User: Here are the two sequences, for an autophagy-related protein from Pentapetalae and a 63-residue minibinder meant to grip it.
Target: MGKSTAFKDTFTFEERCQESQDIIARYPDRLPVVVERYTKTDLPEMEKKKYLVPRDMSIGQFIHILSSRLHLSPGKALFIFVQNTLPQTSSLIESVYESFKDEDGFLYMCYSSEKTFGNMNGLSASC
Starting binder: QKKMKKKMKRMMLKQMLKNLKYLLKLLKQFRAFADEDDKKETEKDIKEKEKKIKEVKKALAAQ

A model of the two together, with the target as the first chain:
Amino acid sequence: MGKSTAFKDTFTFEERCQESQDIIARYPDRLPVVVERYTKTDLPEMEKKKYLVPRDMSIGQFIHILSSRLHLSPGKALFIFVQNTLPQTSSLIESVYESFKDEDGFLYMCYSSEKTFGNMNGLSASC
Amino acid sequence: QKKMKKKMKRMMLKQMLKNLKYLLKLLKQFRAFADEDDKKETEKDIKEKEKKIKEVKKALAAQ
């Protein structure tokens, strides 16, 4: 039912490093982003996790694309989390990438219908 | 009363059209340079939004 394998569990660190380097070399105006479903959300699972996102696209613009891809009803909330932080929707992907990119060169994001992703008990949220 | 409802429906359709055109612009910006599956999925989204835009324009013309 929610049996999705995390991107980091599917590919070795070396494979992820090579892929992110190849993406940046081939597509200099794009950044490699992995988007995964928060396990406690009621939102549907997306089959595709890896995205090449324009550097100058805002978080809000990217959320709009993801909402359309998920076929969400108008007004259904979609929140994007990066390392337990809810970035401002006006932030550019490039700025978020430089601040939060992983050691493997990918930016990892989780999506949820609730902004309580990093819950009040201090439990760090992971996808 | 009937005039008011017609004005509200027309305004809603115009706003819907504006939102759809904006999303279409974003999808076209996003379309390129991904692997073939992501391109294919985005093209599907674009075609769906283009179809919806035509439907809304037809509804506006019928007002």
């Amino acid at each position: 039912m929610g049996k999705s394998t995390a991107f980091k569990d599917t590919f070795t660190f070396e494979e992820r490093c090579q892929e992110s380097q190849d993406i940046i070399a081939r597509y200099p105006d794009r950044l490699p982003v992995v988007v995964e479903r928060y396990t406690k959300t009621d939102l549907p699972e997306m089959e595709k996790k890896k995205y090449l996102v324009p550097r100058d696209m805002s978080i809000g613009q990217f959320i709009h694309i993801l909402s359309s891809r998920l076929h969400l009803s108008p007004g259904k909330a979609l929140f994007i989390f990066v390392q337990n932080t809810l970035p401002q929707t006006s932030s550019l992907i490039e700025s978020v990438y430089e601040s939060f990119k992983d050691e493997d060169g990918f930016l990892y994001m989780c999506y949820s219908s609730e902004k309580t992703f990093g819950n009040m008990n201090g439990l760090s949220a992971s996808c | 009363q009937k005039k008011m409802k017609k004005k509200m429906k027309r305004m809603m359709l115009k706003q819907m059209l504006k939102n759809l055109k904006y999303l279409l612009k974003l999808l076209k910006q996003f379309r390129a340079f991904a692997d073939e599956d992501d391109k294919k999925e985005t093209e599907k989204d674009i075609k769906e939004k283009e179809k919806k835009i035509k439907e809304v324009k037809k509804a506006l013309a019928a007002q």
Where do they meet?

Model: On the target, the site combines a helix (Q61, F62, H64, I65, S68, R69), strand residues (R30 and K50 to P54) and nearby loops (including D29, K48, D56, M57). It mixes an oily patch with several positive charges.

The binder's helix 1 lays Y22, L23, L26, L27, F30 and F33 against it. F30 reaches the target's Y51, V53, P54, M57, F62 and I65. In the loop, D35 pairs with the target's K48. On helix 2, D38 and D45 pair with the target's R69, T42 hydrogen-bonds to R69, and E41 lies against it. All structures and binding effects discussed here are computed predictions, not laboratory measurements, so whether any design really binds is unknown.

User: The first step makes two edits on helix 1, F30Q and F33W. Which direction does predicted binding move?

Model: Downward, by prediction, so the starting design remains the running best. F30 covers the oily patch, while F33 packs against the target's Y27 and R30. The model settles on no reliable placement for Q30 or W33, so new contacts can't be compared. One inference is that polar glutamine suits the oily patch less well than phenylalanine, but the pair doesn't show which edit costs more.

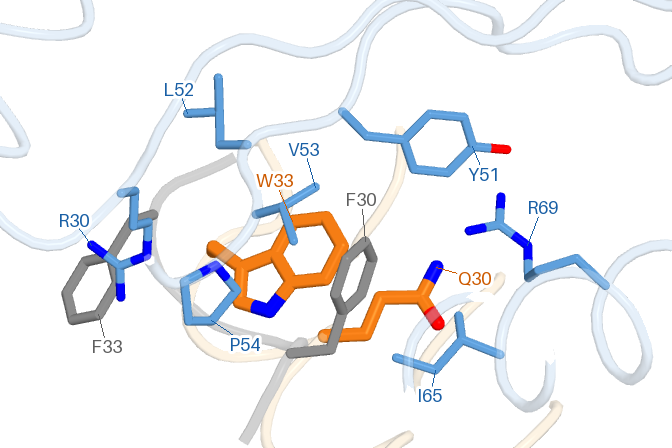
Close-up of F30Q and F33W, with the old side chains gray, the new ones orange and target residues including R30, Y51, P54 and I65 blue. In every panel, a dashed line is a polar contact in that particular model; the text goes by what most predictions agree on, which may be fewer bonds.

User: Next come F33I and D35K, together. Does this step do anything to predicted binding at all?

Model: Yes, it is predicted to weaken it, and the edits are dropped. F33 packs on the target's Y27 and R30, and D35 forms a salt bridge with K48. Neither I33 nor K35 gets a dependable modelled position. D35K puts a positive charge where a negative one had faced the target's lysine, so repulsion is a plausible reason, though F33I may contribute too.

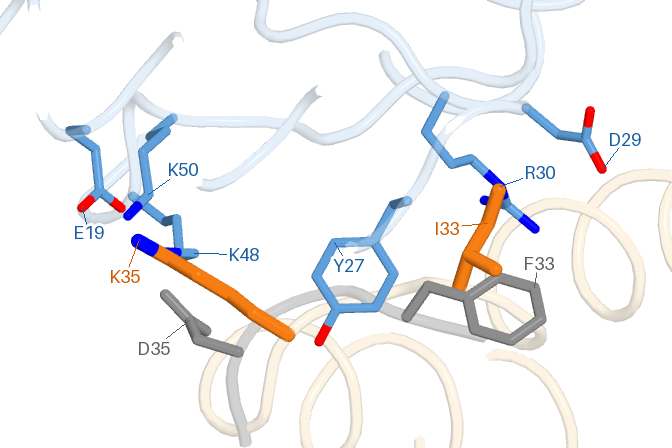
Close-up of F33I and D35K, the variant laid onto the earlier design's pose, with target residues including Y27, R30, K48 and K50.

User: True or false: the L26M variant would outperform the running best in binding the target?

Model: False; it is predicted to underperform, so L26 stays. This leucine, on helix 1, packs on the target's Q61, H64 and I65. Methionine is also oily, but its placement is too uncertain to read. With a single edit the loss belongs to L26M, yet the contacts don't say why.

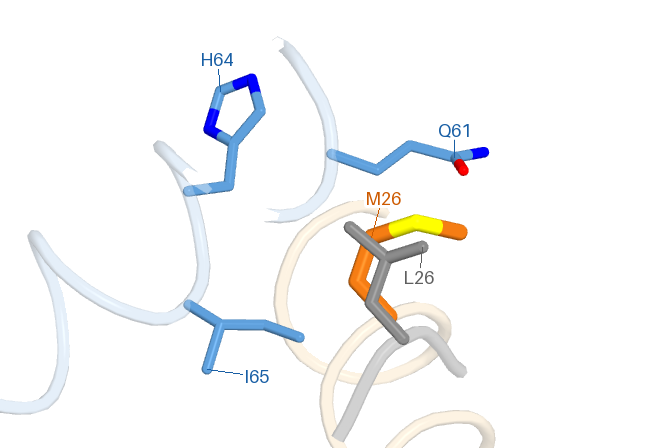
Close-up of L26M beside the target's Q61, H64 and I65.

User: Now Q29K on helix 1 is paired with E41I on helix 2. Is the variant likely to gain or lose affinity for the target?

Model: Likely to gain, and by a large predicted margin; both edits are carried forward. Q29's backbone had hydrogen-bonded to the target's R30. K29 instead packs on P54 and forms a salt bridge with D56, a sensible match of opposite charges. I41 packs on the target's R69, as E41 did.

Nearby, F33 gains packing on D29 and P54 and a backbone hydrogen bond to R30, while F30 gives up its own backbone bond there and its packing on V53 and P54. The new charge pair may help, but the two edits' shares can't be separated.

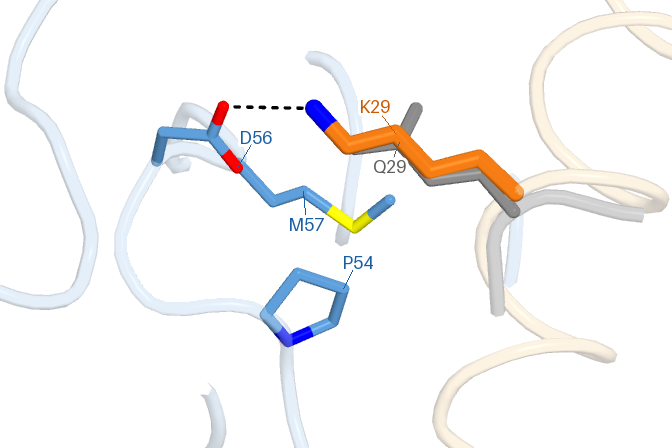
Close-up of Q29K with the target's P54, D56 and M57.

User: With K29 and I41 in place, M16Q and N19S change two helix 1 positions. Does the variant still hold onto the target as well as before?

Model: Yes, and even better, according to the prediction, so Q16 and S19 join the running best. Neither position has a steady contact with the target before or after. M16Q swaps an oily side chain for a polar one, and N19S exchanges one polar residue for a smaller one. The interface contacts don't explain the gain.

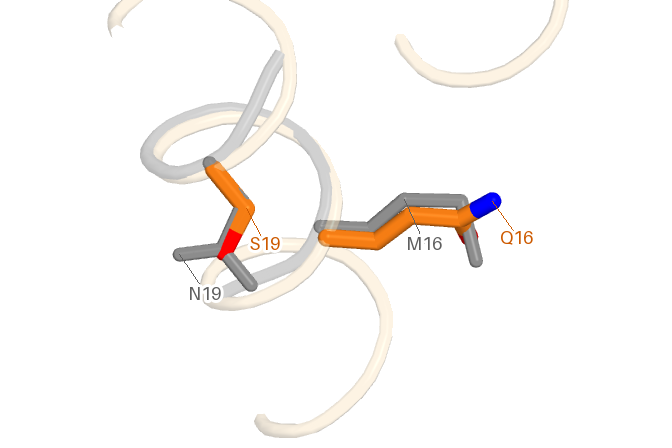
Close-up of M16Q and N19S, where no target residue is close enough to be drawn.

User: K49H is a single edit on helix 2. Does it make this binder a weaker binder of the target?

Model: Yes, much weaker by prediction, and K49 is kept. Both K49 and H49 make only slight contact with the target's S68. The one listed loss is elsewhere, where F33 stops packing on R30. That seems thin grounds for so large a drop, so the cause stays open.

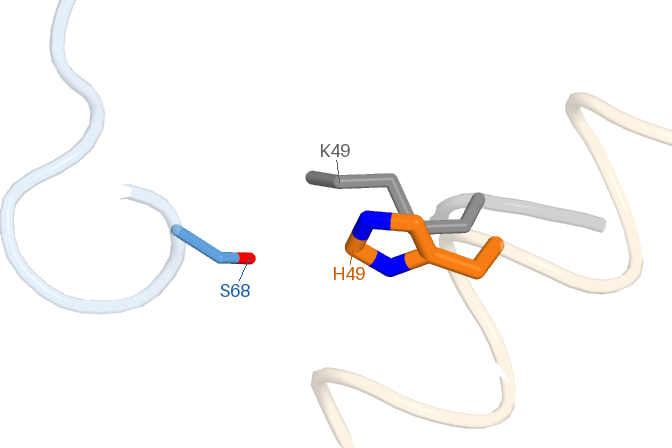
Close-up of K49H near the target's S68.

User: D35L in the loop and I41V on helix 2 come next. Which direction does predicted binding move?

Model: Sharply downward, so neither edit is kept. D35 holds a salt bridge with the target's K48; L35 packs on L52 instead. V41 still packs on R69, as I41 did, while D38 loses its contact with Y51. Leucine has no charge to offer K48, which may account for part of the drop, but I41V was changed at the same time.

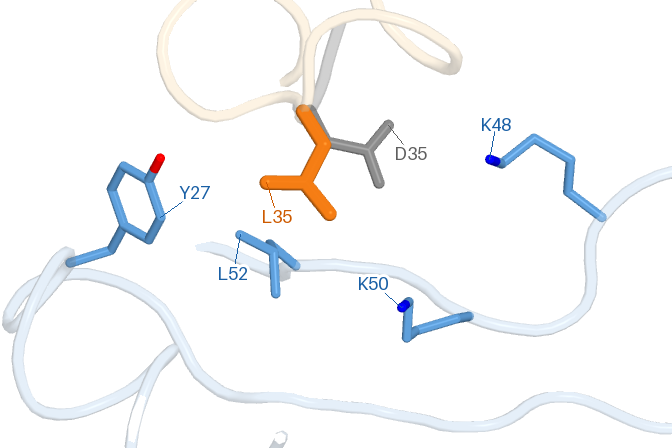
Close-up of D35L with the target's Y27, K48, K50 and L52.

User: Does K44R, on helix 2, do anything to predicted binding at all?

Model: Yes, it is predicted to strengthen it, and R44 enters the running best. Neither K44 nor R44 has a steady contact with the target, and both carry a positive charge. I41 now packs on the target's K48 as well as R69, but the contacts don't show how the edit leads to that or whether it explains the gain.

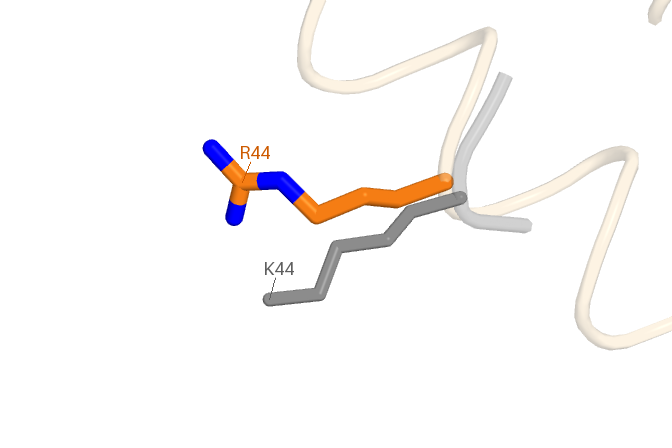
Close-up of K44R, where no target residue is close enough to be drawn.

User: True or false: a variant with A34M in the loop and I41G on helix 2 would outperform the running best in binding the target?

Model: False; it is predicted to fall far short, and the running best stands. A34 just grazes the target's L52, and M34 has no steady contact. I41 packs on K48 and R69, whereas G41 only brushes R69. The partner of K48 also shifts from D35 to D37, while F30 gains a backbone bond to R30 and packing on V53. Glycine's lack of a side chain to cover the target may matter, though A34M clouds the reading.

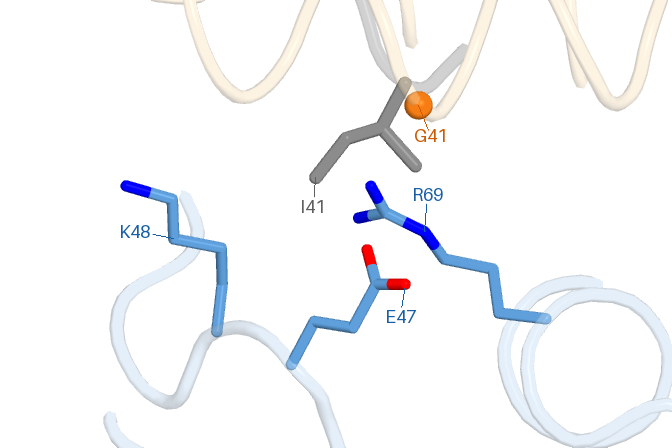
Close-up of I41G with the target's E47, K48 and R69.

User: L26F and L27E alter neighbouring leucines on helix 1. Is this variant likely to gain or lose affinity for the target?

Model: Likely to lose a great deal, so both leucines remain. L26 packs on the target's Q61, H64 and I65, and L27 on I65. No trustworthy position emerges for F26 or E27. A charged glutamate is probably a poor neighbour for oily I65, but the share due to L26F is unknown.

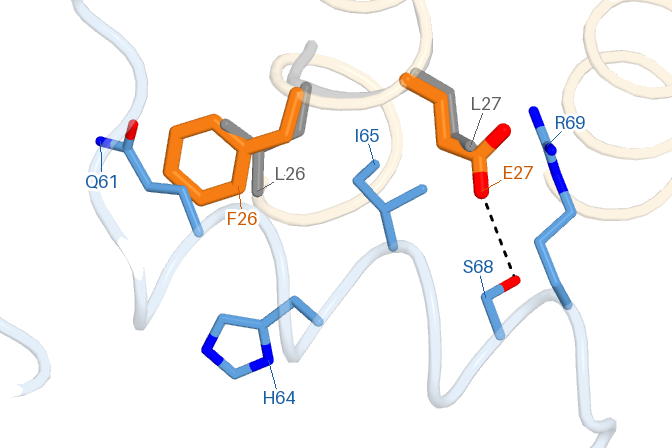
Close-up of L26F and L27E with target residues including Q61, H64 and I65.

User: D35E in the loop is combined with D38W on helix 2. Does the variant still hold onto the target as well as before?

Model: No, it holds on far less well in the prediction, and both aspartates stay. D35 pairs with the target's K48. D38 packs on K48 and Y51 and forms a salt bridge with R69. The modelled positions of E35 and W38 are both unreliable. Tryptophan has no negative charge to pair with R69, a likely handicap; E35 keeps its charge, and its own effect can't be isolated.

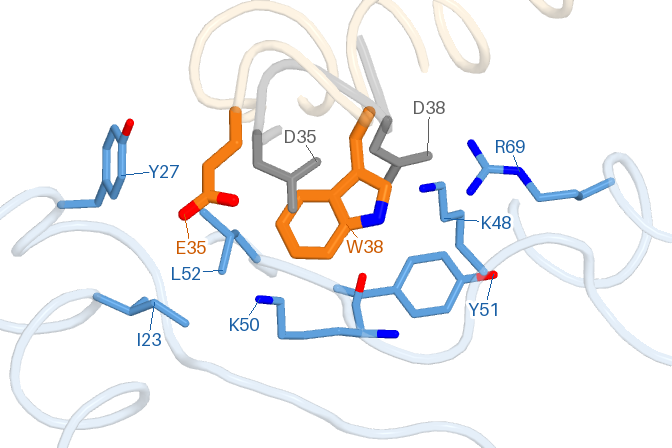
Close-up of D35E and D38W with target residues including K48, Y51 and R69.

User: What about D35P alone? Does it make this binder a weaker binder of the target?

Model: Yes, far weaker by prediction, so D35 is retained. P35 packs on the target's Y27 and L52 but loses the salt bridge with K48. F33 also loses its packing on D29 and R30 and its backbone bond to R30, while K29 and F30 gain backbone bonds there. The lost charge pair is a reasonable explanation, and here no second edit confuses the result.

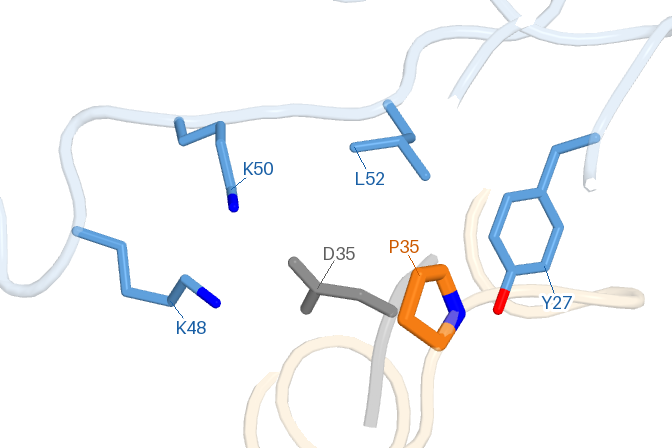
Close-up of D35P with the target's Y27, K48, K50 and L52.

User: L23T and L26A both trim helix 1 leucines. Which direction does predicted binding move?

Model: Steeply downward, and the trimmed version is set aside. L23 packs on the target's H64 and S68; T23 keeps H64, adding a hydrogen bond, but loses S68. A26 retains Q61 and I65 but not H64. Elsewhere, L27 loses I65, F30 loses F62, and Y22 trades its hydrogen bond to Q61 for packing. K29's side chain gains a hydrogen bond to the backbone of D56. Smaller side chains probably cover the oily surface less well.

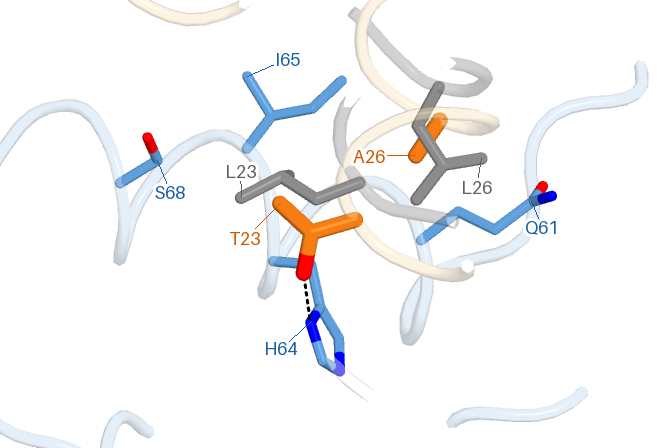
Close-up of L23T and L26A with the target's Q61, H64, I65 and S68.

User: The same two positions now take L23A and L26P. Does this do anything to predicted binding at all?

Model: Yes, it is predicted to weaken it greatly, so L23 and L26 stay. A23 packs on the target's H64 but not S68, and P26 on Q61 and H64 but not I65. Y22 loses its hydrogen bond to Q61, and F30 loses M57 and F62. New packing by K29 on M57, F30 on V53 and D45 on S68 doesn't rescue the prediction. Lost oily bulk is again a fair inference, shared between the edits.

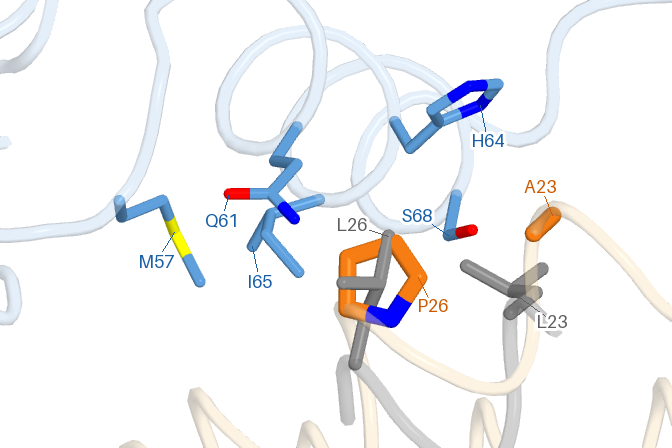
Close-up of L23A and L26P with target residues including Q61, H64, I65 and S68.

User: True or false: a variant with F33L on helix 1 and E48D on helix 2 would outperform the running best in binding the target?

Model: False; it is predicted to underperform by a wide margin, and it isn't adopted. F33 packs on the target's D29, R30 and P54, with a backbone bond to R30. L33 keeps only the packing on R30. E48 grazes H71, and D48 has no steady contact there. Leucine is smaller and lacks an aromatic ring, which may explain the reduced coverage, though E48D isn't ruled out.

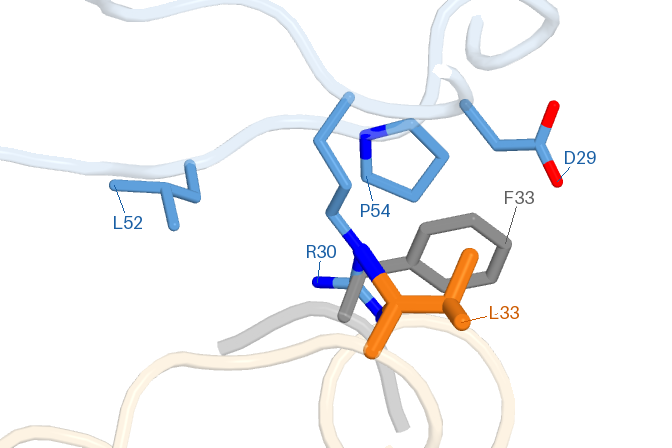
Close-up of F33L with the target's D29, R30, L52 and P54.

User: Y22D on helix 1 and I41P on helix 2 are tried together. Is affinity for the target likely to be gained or lost?

Model: Likely neither; predicted affinity roughly holds, and the running best is unchanged. Y22 hydrogen-bonds to the target's Q61 and packs on H64, while D22 has no steady contact. P41 barely reaches R69 and loses K48. L23, L26 and K49 each lose a contact too. In return, D35 pairs with K50, D37 pairs with K48, and F30 packs on V53. Those new charge pairs may offset the losses, but the tie could also hide opposing effects.

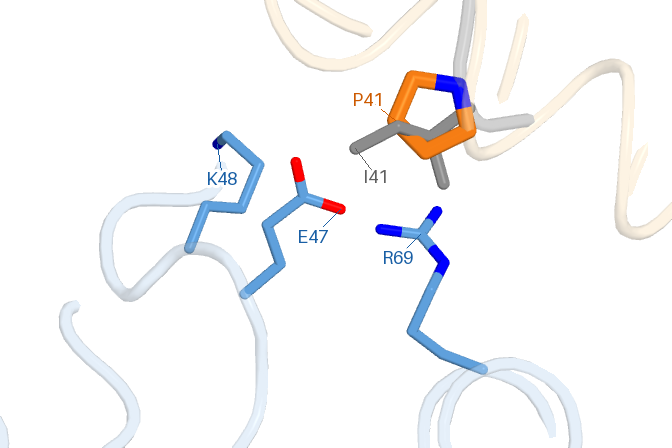
Close-up of I41P with the target's E47, K48 and R69.

User: F30L and F33G change both helix 1 phenylalanines. Does the variant still hold onto the target as well as before?

Model: No, the prediction has it holding on far less well, so both phenylalanines stay. F30 packs on the target's Y51, M57, F62 and I65; L30 keeps only I65, with a backbone bond to R30. G33 barely meets Y27, R30 and L52, where F33 had packed on D29, R30 and P54. Losing two aromatic side chains plausibly uncovers the oily patch, but this pair alone can't divide the blame.

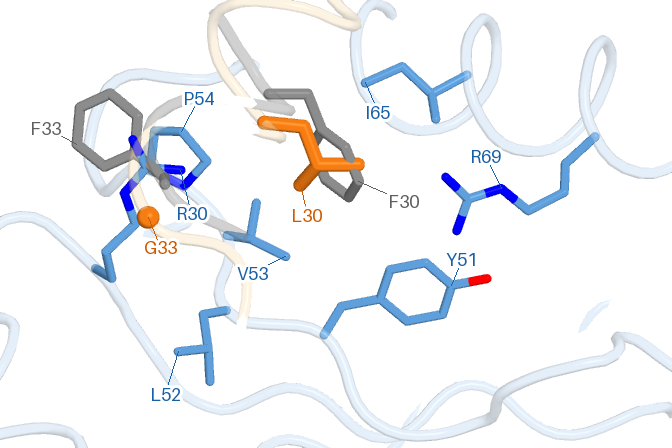
Close-up of F30L and F33G with target residues including R30, Y51, P54 and I65.

User: Then take F30L by itself. Does it make this binder a weaker binder of the target?

Model: Yes, weaker by prediction, so F30 stays. L30 again packs only on the target's I65, losing Y51, M57 and F62. K29 gains packing on M57 and D35 a salt bridge with K50, without making up the difference. Leucine's smaller, non-aromatic side chain likely covers less. The drop is milder than with F33G added, which suggests that F33G carries a cost of its own.

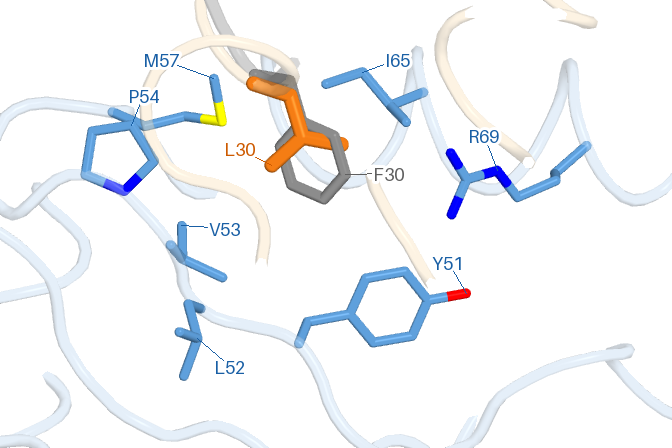
Close-up of F30L with target residues including Y51, M57 and I65.

User: Which design comes out on top, then?

Model: The one carrying M16Q, N19S, Q29K, E41I and K44R, predicted to bind far better than the start.
Final binder: QKKMKKKMKRMMLKQQLKSLKYLLKLLKKFRAFADEDDKKITERDIKEKEKKIKEVKKALAAQ

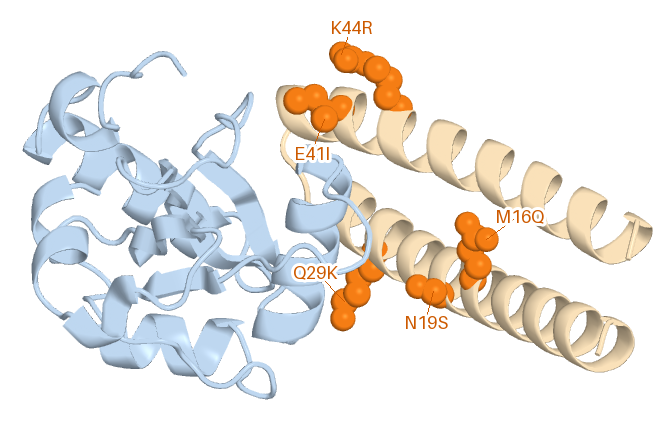
The whole final complex, with the target pale blue, the binder pale orange and the side chains that differ from the start shown as orange spheres.

User: What does this target want from a binder?

Model: The predictions favor a broad oily face on helix 1. Position 30 wants phenylalanine over the target's Y51, M57, F62 and I65, since leucine alone is worse there. Position 33 also appears to want phenylalanine: tryptophan, isoleucine, leucine and glycine all accompany losses, though always beside another edit. Leucine is favored at 26, where even methionine costs binding. Leucines at 23 and 27 look worth keeping, on paired evidence only.

Around that face, charges should complement the target's. D35 suits K48, and proline there is costly by itself; glutamate was tried only alongside D38W, so it remains an open question. D38 and D45 face R69, with D45 untested. K29 matches D56, but its benefit arrived together with E41I. Position 41 is less clear: isoleucine is in the best design, valine and glycine appear in poor pairs, and proline in a pair that ties.

Avoid shrinking the oily side chains, placing charge against I65, or removing the acid at 35. Keep K49 too, although its contacts don't explain why histidine fares so badly. Finally, M16Q with N19S, and K44R alone, are predicted to help without steady target contacts, so positions outside the interface deserve attention as well.